Designing a nanobody against DotD from Paracidovorax wautersii

The site on DotD posed a mixed chemical problem. A helix and a neighbouring strand displayed leucine, isoleucine and tyrosine side chains among basic and acidic residues, so a binder had to cover nonpolar surface while accommodating nearby charges. Every structure and outcome described here was computed, and none was measured.

Target sequence: MSDEQAVPATARIDIDYVGPVENATRLLSRRLGWDFNVAGKKRSEVIVSLRHEQQDSVTILRDIGTQCGQRCDVHVEVVEGGKSSVALSYRD

Starting nanobody, the first lead: QVQLVESGGGLVQPGGSLRLSCAASGIIFELGIMGWYRQAPGKQRELVARSYDEDTTDYADSVKGRFTISRDNDKSTVYLQMNSLKPEDTAVYYCNIFGFLPDSNRIRGSWGQGTQVTVSS

Computed backbone of the complex, before any changes:
Amino acid sequence: MSDEQAVPATARIDIDYVGPVENATRLLSRRLGWDFNVAGKKRSEVIVSLRHEQQDSVTILRDIGTQCGQRCDVHVEVVEGGKSSVALSYRD
Amino acid sequence: QVQLVESGGGLVQPGGSLRLSCAASGIIFELGIMGWYRQAPGKQRELVARSYDEDTTDYADSVKGRFTISRDNDKSTVYLQMNSLKPEDTAVYYCNIFGFLPDSNRIRGSWGQGTQVTVSS
């Protein structure tokens, strides 16, 4: 995977999206050049509604985690000088 | 601006095959999440297949083993190979891409106009 299109976590993002949580978490992780993992069994799509202007990716990921509620968790691990990651975990 | 041009639909007999294509422009295609959805008359639009990246895909149970999504980053095109077609596969098929615009950190989802697939008995 090429990192030449990766942006820093502080980059400002505009997003207007209603749809599956996995699309949003995966796209943001790829843009950051971070590792992305999915765990747990998805029973149905978890829908999130994201409307941000000039917002950093970590704040957007936290919003996604909040909207997951009891249906999923979004874990963000930021590693300075190393490989940061996002994990999306579906709950039964 | 994001543009999606679908092609490859048509009329086919049960058991036949079709390959849908969706050429995208105005988006960073290789970072995008792409999918095919379908809508039959009187039904809601449903996911058929989704490509998260070159290694990760997701399929509706009703099409597993028969349909294959693939992407060609050099041509900015996503495909849906549909084999063993059944009358219940009759629908308008829409491609969707969700990704970043080339010259900004703006994230957009976009839909194609749809292509009709008819599987006639």
């Amino acid at each position: 995977m090429s990192d030449e299109q990766a942006v820093p976590a502080t980059a400002r993002i505009d997003i207007d999206y209603v749809g599956p949580v996995e699309n949003a978490t995966r796209l943001l992780s790829r843009r950051l050049g971070w590792d992305f993992n999915v765990a747990g069994k998805k029973r149905s799509e978890v829908i999130v509604s994201l409307r941000h202007e000039q917002q950093d990716s970590v704040t957007i990921l936290r919003d996604i985690g909040t909207q997951c509620g009891q249906r999923c968790d979004v874990h963000v691990e930021v590693v300075e000088g190393g490989k940061s990651s996002v994990a999306l975990s579906y709950r039964d | 601006q994001v543009q999606l041009v679908e092609s490859g639909g048509g009329l086919v007999q049960p058991g036949g095959s079709l390959r849908l294509s969706c050429a995208a422009s105005g988006i960073i295609f290789e970072l995008g999440i792409m999918g095919w959805y379908r809508q039959a008359p009187g039904k809601q639009r449903e996911l058929v297949a989704r490509s998260y990246d070159e290694d990760t895909t997701d399929y509706a149970d009703s099409v597993k083993g028969r349909f294959t999504i693939s992407r060609d980053n050099d041509k900015s095109t996503v495909y849906l190979q549909m084999n063993s077609l059944k009358p219940e596969d009759t629908a308008v098929y829409y491609c969707n891409i969700f990704g970043f615009l080339p010259d900004s950190n703006r994230i957009r989802g976009s839909w194609g106009q749809g292509t009709q697939v008819t599987v006639s008995s």

Residues are numbered sequentially along each chain, without an antibody numbering scheme. Replacements always refer to the binder, and the residues they contact belong to the target. Each design was built on, and compared with, the current lead.

1. With D53Q in CDR2 and F98Y and N105E in CDR3, the modelled interaction became much weaker, and no reliable binding geometry emerged. F98 had rested on target Y17, N23 and L27, while N105 had hydrogen-bonded to R12, D14 and R31. D53 had only grazed the target. Disturbing either CDR3 position could have been responsible.

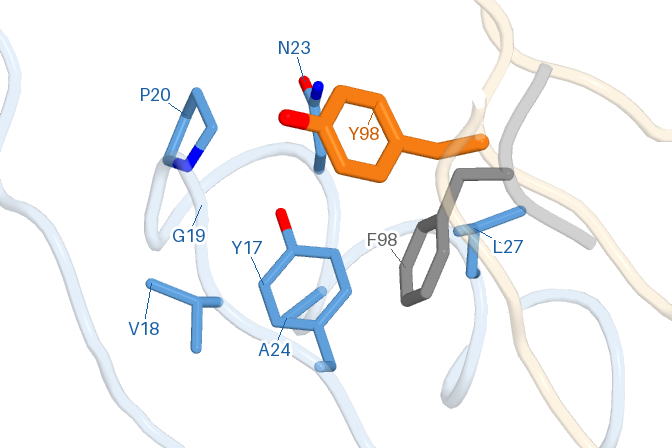
F98Y near target Y17, N23 and L27, with the old side chain gray, the new one orange and target residues blue. Throughout, dashed lines are the polar contacts of just the one model drawn; only those that persist from model to model count as bonds in the text.

2. E54D, in CDR2, underperformed in silico. E54 had made no persistent contact, and the shorter aspartate merely brushed target R26. Elsewhere, hydrogen bonds from binder Y52 and N105 disappeared, but the local contacts offered no clear explanation.

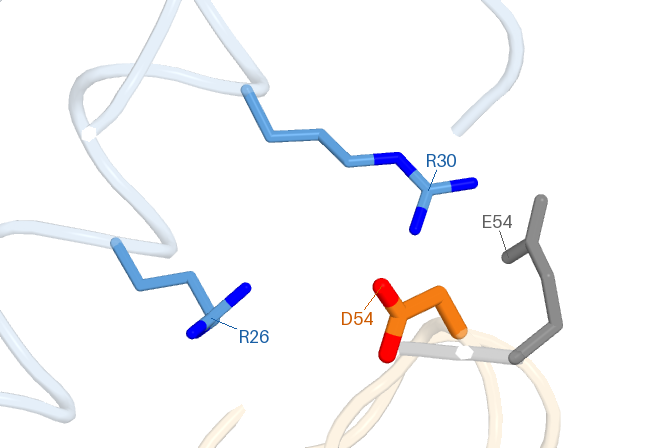
E54D with target R26 and R30.

3. I33Y, in CDR1, was predicted to be harmful. Isoleucine had lain against target N23 and L27, whereas tyrosine left N23 and spread over R26, L27 and R30. The ring may have been too bulky to sit close to the helix.

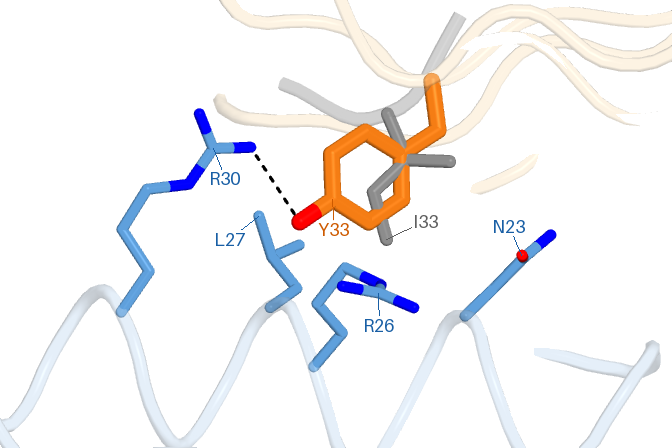
I33Y with target N23, R26, L27 and R30.

4. L31F in CDR1, combined with R106N in CDR3, underperformed severely in silico. L31 had touched target Q5 and R30, and R106 had lain against D14. The complex could no longer be modelled with confidence, leaving both added bulk and lost positive charge as possible causes.

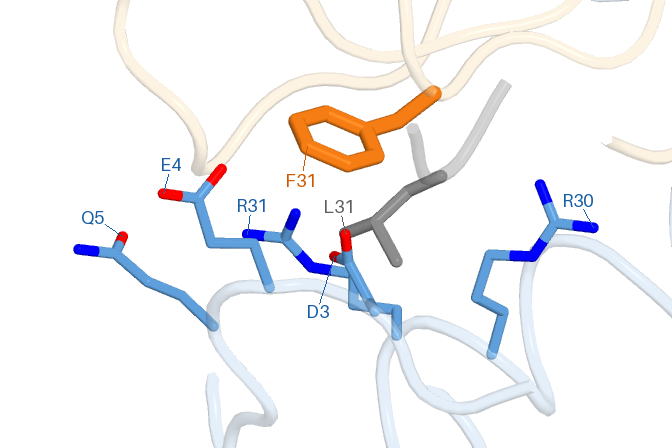
L31F with target Q5, R30 and R31.

5. R106N with I107V, both in CDR3, made the modelled interaction far weaker, again without a dependable pose. I107 had covered target I13, I15 and L27 while pairing its backbone with D14. Suspicion fell on R106N, shared with design 4, although it was never tested alone.

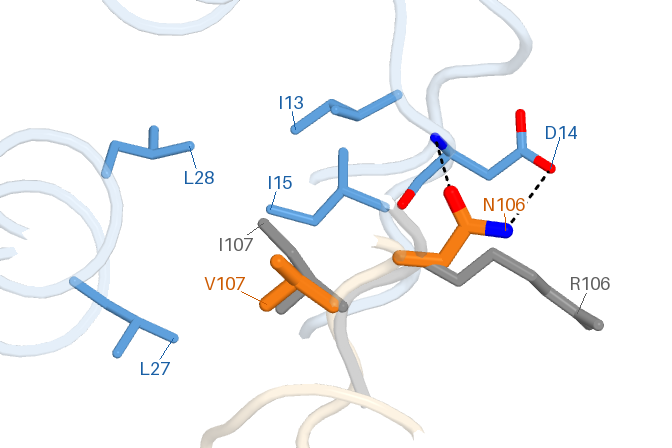
I107V and R106N with target I13, D14, I15 and L27.

6. Y52K, in CDR2, weakened the modelled interaction. Tyrosine had packed against target E22 and R26. Lysine kept the backbone hydrogen bond to R30 but left E22 and brought a positive charge beside R26, where repulsion probably compounded the loss of the ring.

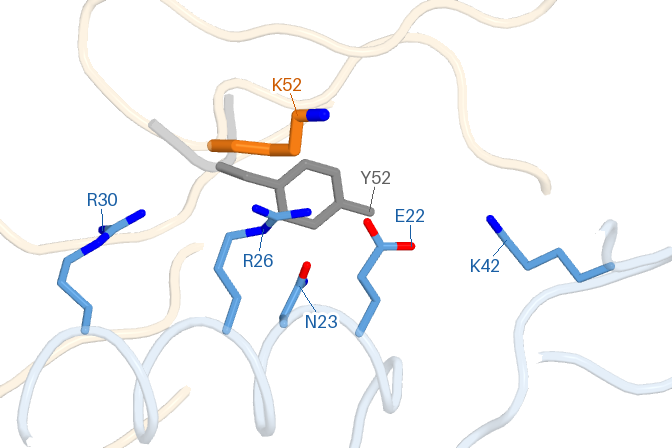
Y52K with target E22, R26 and R30.

7. The CDR3 pair G99D and F100Y was predicted to be harmful. Position 99 still only skimmed target L27, while position 100 kept L27 but lost R31. The binder shifted, breaking salt bridges from its R50 to E45 and its D58 to K42, although R50 found E22. Extra polarity near L27 may have been unwelcome.

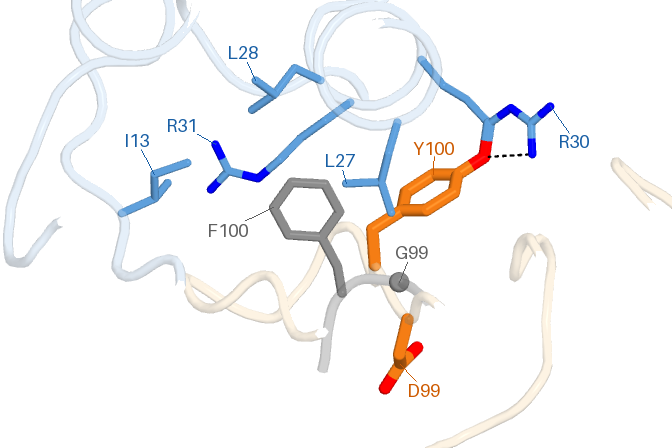
F100Y and G99D with target L27 and R31.

8. F98L, in CDR3, strongly outperformed the starting nanobody in silico. Leucine retained the contacts with target Y17, N23 and L27 and added A24. Binder Y37 also reached P20, N23 and E45, although the D58 salt bridge was lost. The smaller, branched side chain probably fitted better between helix and strand. This design became the current lead.

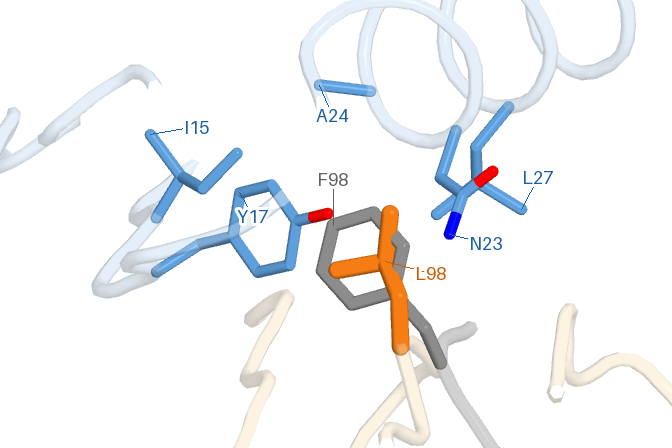
F98L with target Y17, N23, A24 and L27.

9. With L31S, R50Y and R108Y, one in each CDR, the modelled interaction grew weaker. Position 31 kept its backbone bond to target R30, and position 108 stayed against D16. Y50 still hydrogen-bonded to N23 but could not reproduce the arginine's salt bridges with E22 and E45, the most plausible cost.

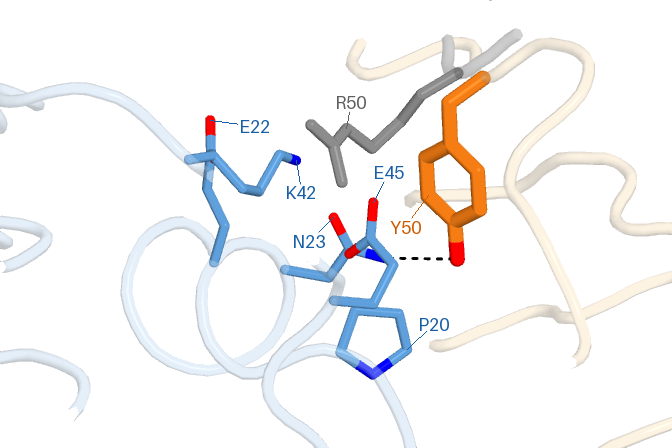
R50Y with target E22, N23 and E45.

10. Y52F in CDR2 and G109Q in CDR3 were together predicted to be harmless, though no better, and were not kept. Phenylalanine replaced a hydrogen bond to target E22 with packing and stayed on R26, suggesting that the hydroxyl was dispensable. Q109 traded glycine's backbone pairing with D16 for contact with Y17 and a bond to the V18 backbone.

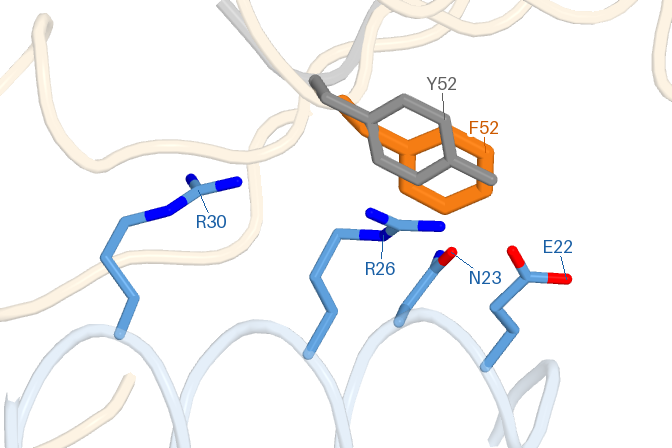
Y52F with target E22, R26 and R30.

11. N96F and F100E, both in CDR3, left the modelled interaction essentially unchanged, so the current lead stood. F96 packed on target N23, which asparagine had only brushed. E100 gave up the phenylalanine's contact with L27 but formed a salt bridge with R31. Gains and losses may have cancelled.

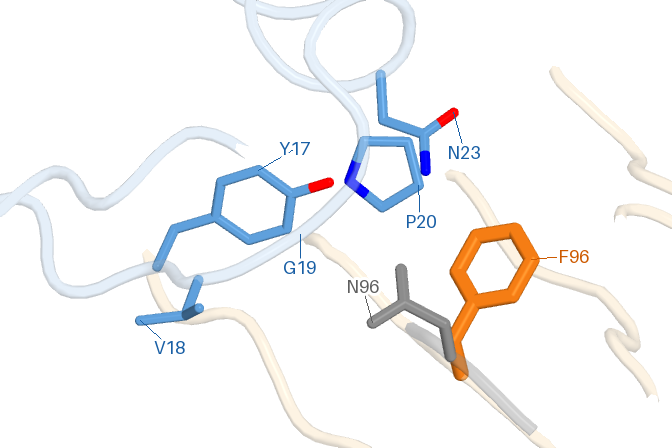
N96F with target Y17, P20 and N23.

12. Y52A together with L98F underperformed by a wide margin in silico. A52 still touched target R26 but lost the hydrogen bond to E22. F98 kept all of leucine's partners and added I15, so a wider reach was no guarantee of improvement. Design 8 implicated the restored phenylalanine, and removing the ring at 52 may have added to the cost.

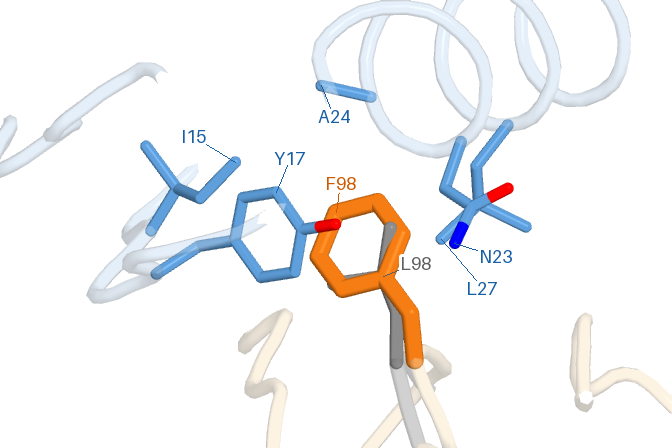
L98F with target I15, Y17, N23, A24 and L27.

13. The modelled interaction weakened with I33V in CDR1. Valine kept target N23 and L27 but no longer reached R26. Taken with design 3, this suggested a narrow size preference, with tyrosine too large and valine too short.

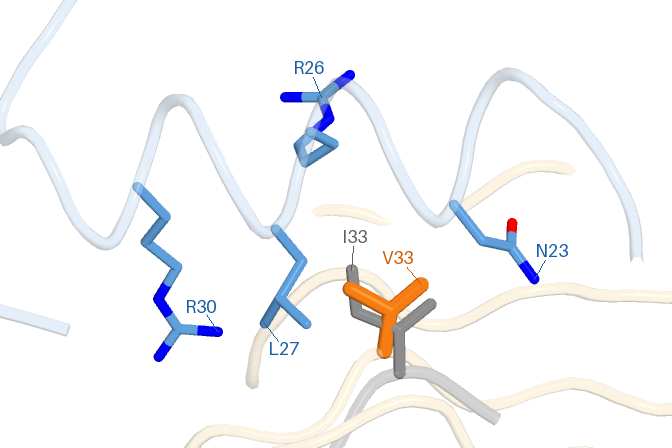
I33V with target N23, R26 and L27.

14. L31I, D53E and G109N, one in each CDR, were jointly predicted to be helpful. As the binder shifted, I31 exchanged a backbone bond to target R30 for packing on M1, L27, R30 and R31. E53 formed a salt bridge with R26, where the shorter aspartate had lacked a stable partner. N109 gave up backbone pairing with D16 and leaned on Y17. No single replacement could be credited, and all passed into the current lead.

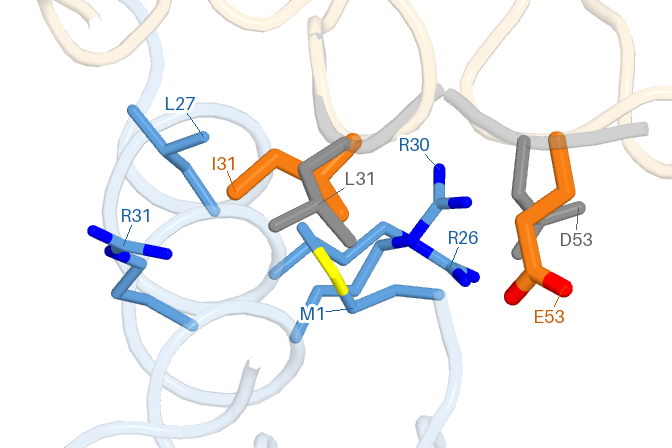
L31I and D53E with target M1, R26, L27, R30 and R31, the old binder laid onto the new pose.

15. E30R in CDR1 and I107V in CDR3 strengthened the modelled interaction, and both were carried forward. Binder R30 kept its backbone bond to target R30 and, despite their like charges, added a hydrogen bond to the E4 backbone. It may have suited the target's acidic N-terminus. V107 lost I13 but retained I15, L27 and backbone pairing with D14. Valine was evidently acceptable here, casting further suspicion on R106N in design 5.

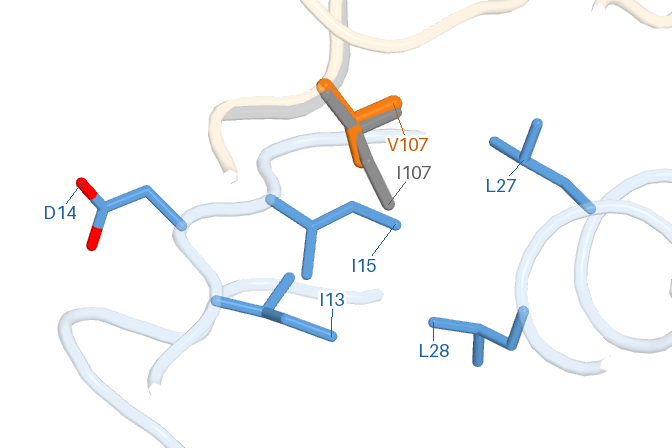
I107V with target I13, D14, I15 and L27.

16. E53G with V107M underperformed the current lead in silico. Glycine in CDR2 gave up the salt bridge with target R26 and nearly all contact with R30. Methionine in CDR3 kept the same partners as valine, making the missing glutamate the likelier cause.

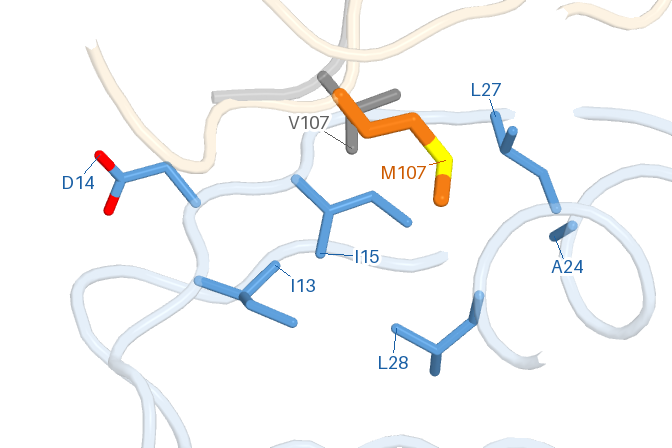
V107M with target D14, I15 and L27.

17. I31Y in CDR1 and T56Q in CDR2 were predicted to be harmful in combination. Tyrosine stayed on target R30 but left R31 for E4, packing there and bonding to its backbone. Q56 hydrogen-bonded to R26, which threonine had scarcely reached. These gains apparently did not offset the lost R31 contact and the loss of binder R30's backbone bond.

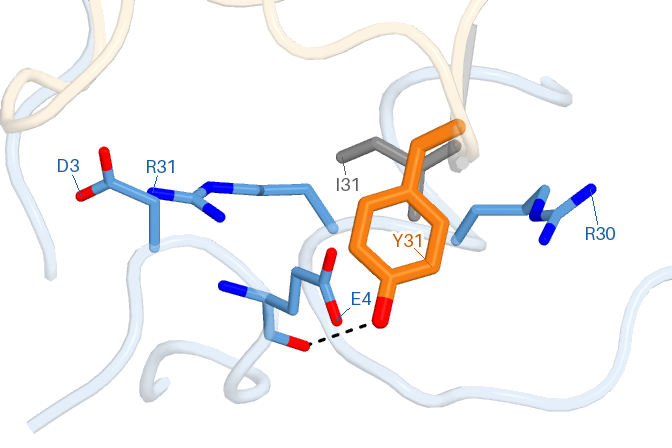
I31Y with target E4, R30 and R31.

18. With I33A in CDR1 and P102V and N109G in CDR3, the modelled interaction became weaker. A33 kept target N23 but lost L27, and V102 lost proline's faint contact with D3. G109 exchanged packing on Y17 for backbone bonds with D16 and V18. The binder shifted and CDR1 shed contacts, consistent with alanine being too small, though its effect was not isolated.

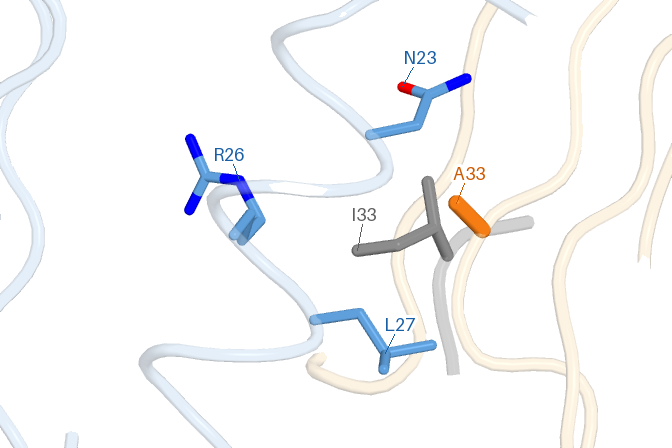
I33A with target N23, R26 and L27.

19. Y52H, in CDR2, underperformed in silico. Histidine packed against and hydrogen-bonded to target R26, but lost the packing on E22 and the backbone bond to R30. The smaller, more polar ring seemed unable to span the helix surface as tyrosine had.

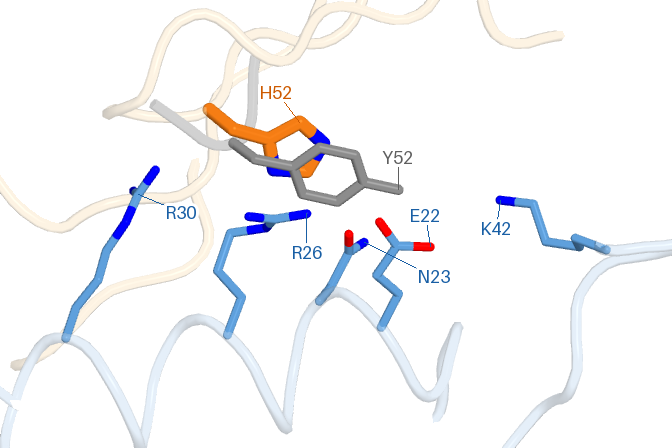
Y52H with target E22, R26 and R30.

Design 15 was the best overall, carrying E30R, L31I, D53E, F98L, I107V and G109N. It far outperformed the starting nanobody in silico, and its interface was modelled with confidence.

Final sequence: QVQLVESGGGLVQPGGSLRLSCAASGIIFRIGIMGWYRQAPGKQRELVARSYEEDTTDYADSVKGRFTISRDNDKSTVYLQMNSLKPEDTAVYYCNILGFLPDSNRVRNSWGQGTQVTVSS

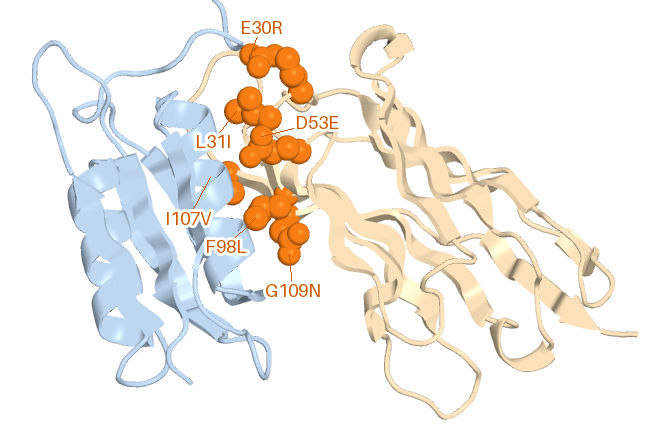
The final complex, with the target pale blue, the binder pale orange and side chains that differ from the start as orange spheres.

The predictions favored compact aliphatic side chains around target L27. The clearest preferences were leucine at binder position 98, against Y17, N23 and L27, and isoleucine at 33, against N23 and L27. Valine served at 107, and F100 covered L27 and R31, although glutamate was tolerated there alongside N96F. Binder N105 and V107 held the target strand through backbone bonds with D14.

Around this core, the predictions favored a tyrosine or phenylalanine ring at 52, across target E22 and R26. They also favored complementary charges: binder E53 with R26, R50 with E45, D58 with K42 and R106 with D14. Binder R30, I31 and N109 belonged to improved designs, but support for these, as for E53 and V107, came only from combined replacements.

The predictions argued against phenylalanine at 98, a larger or smaller residue at 33, lysine or histidine at 52, and aspartate at 54. Less certainly, they disfavored aromatic rings at 31 and removal of the arginines at 50 and 106.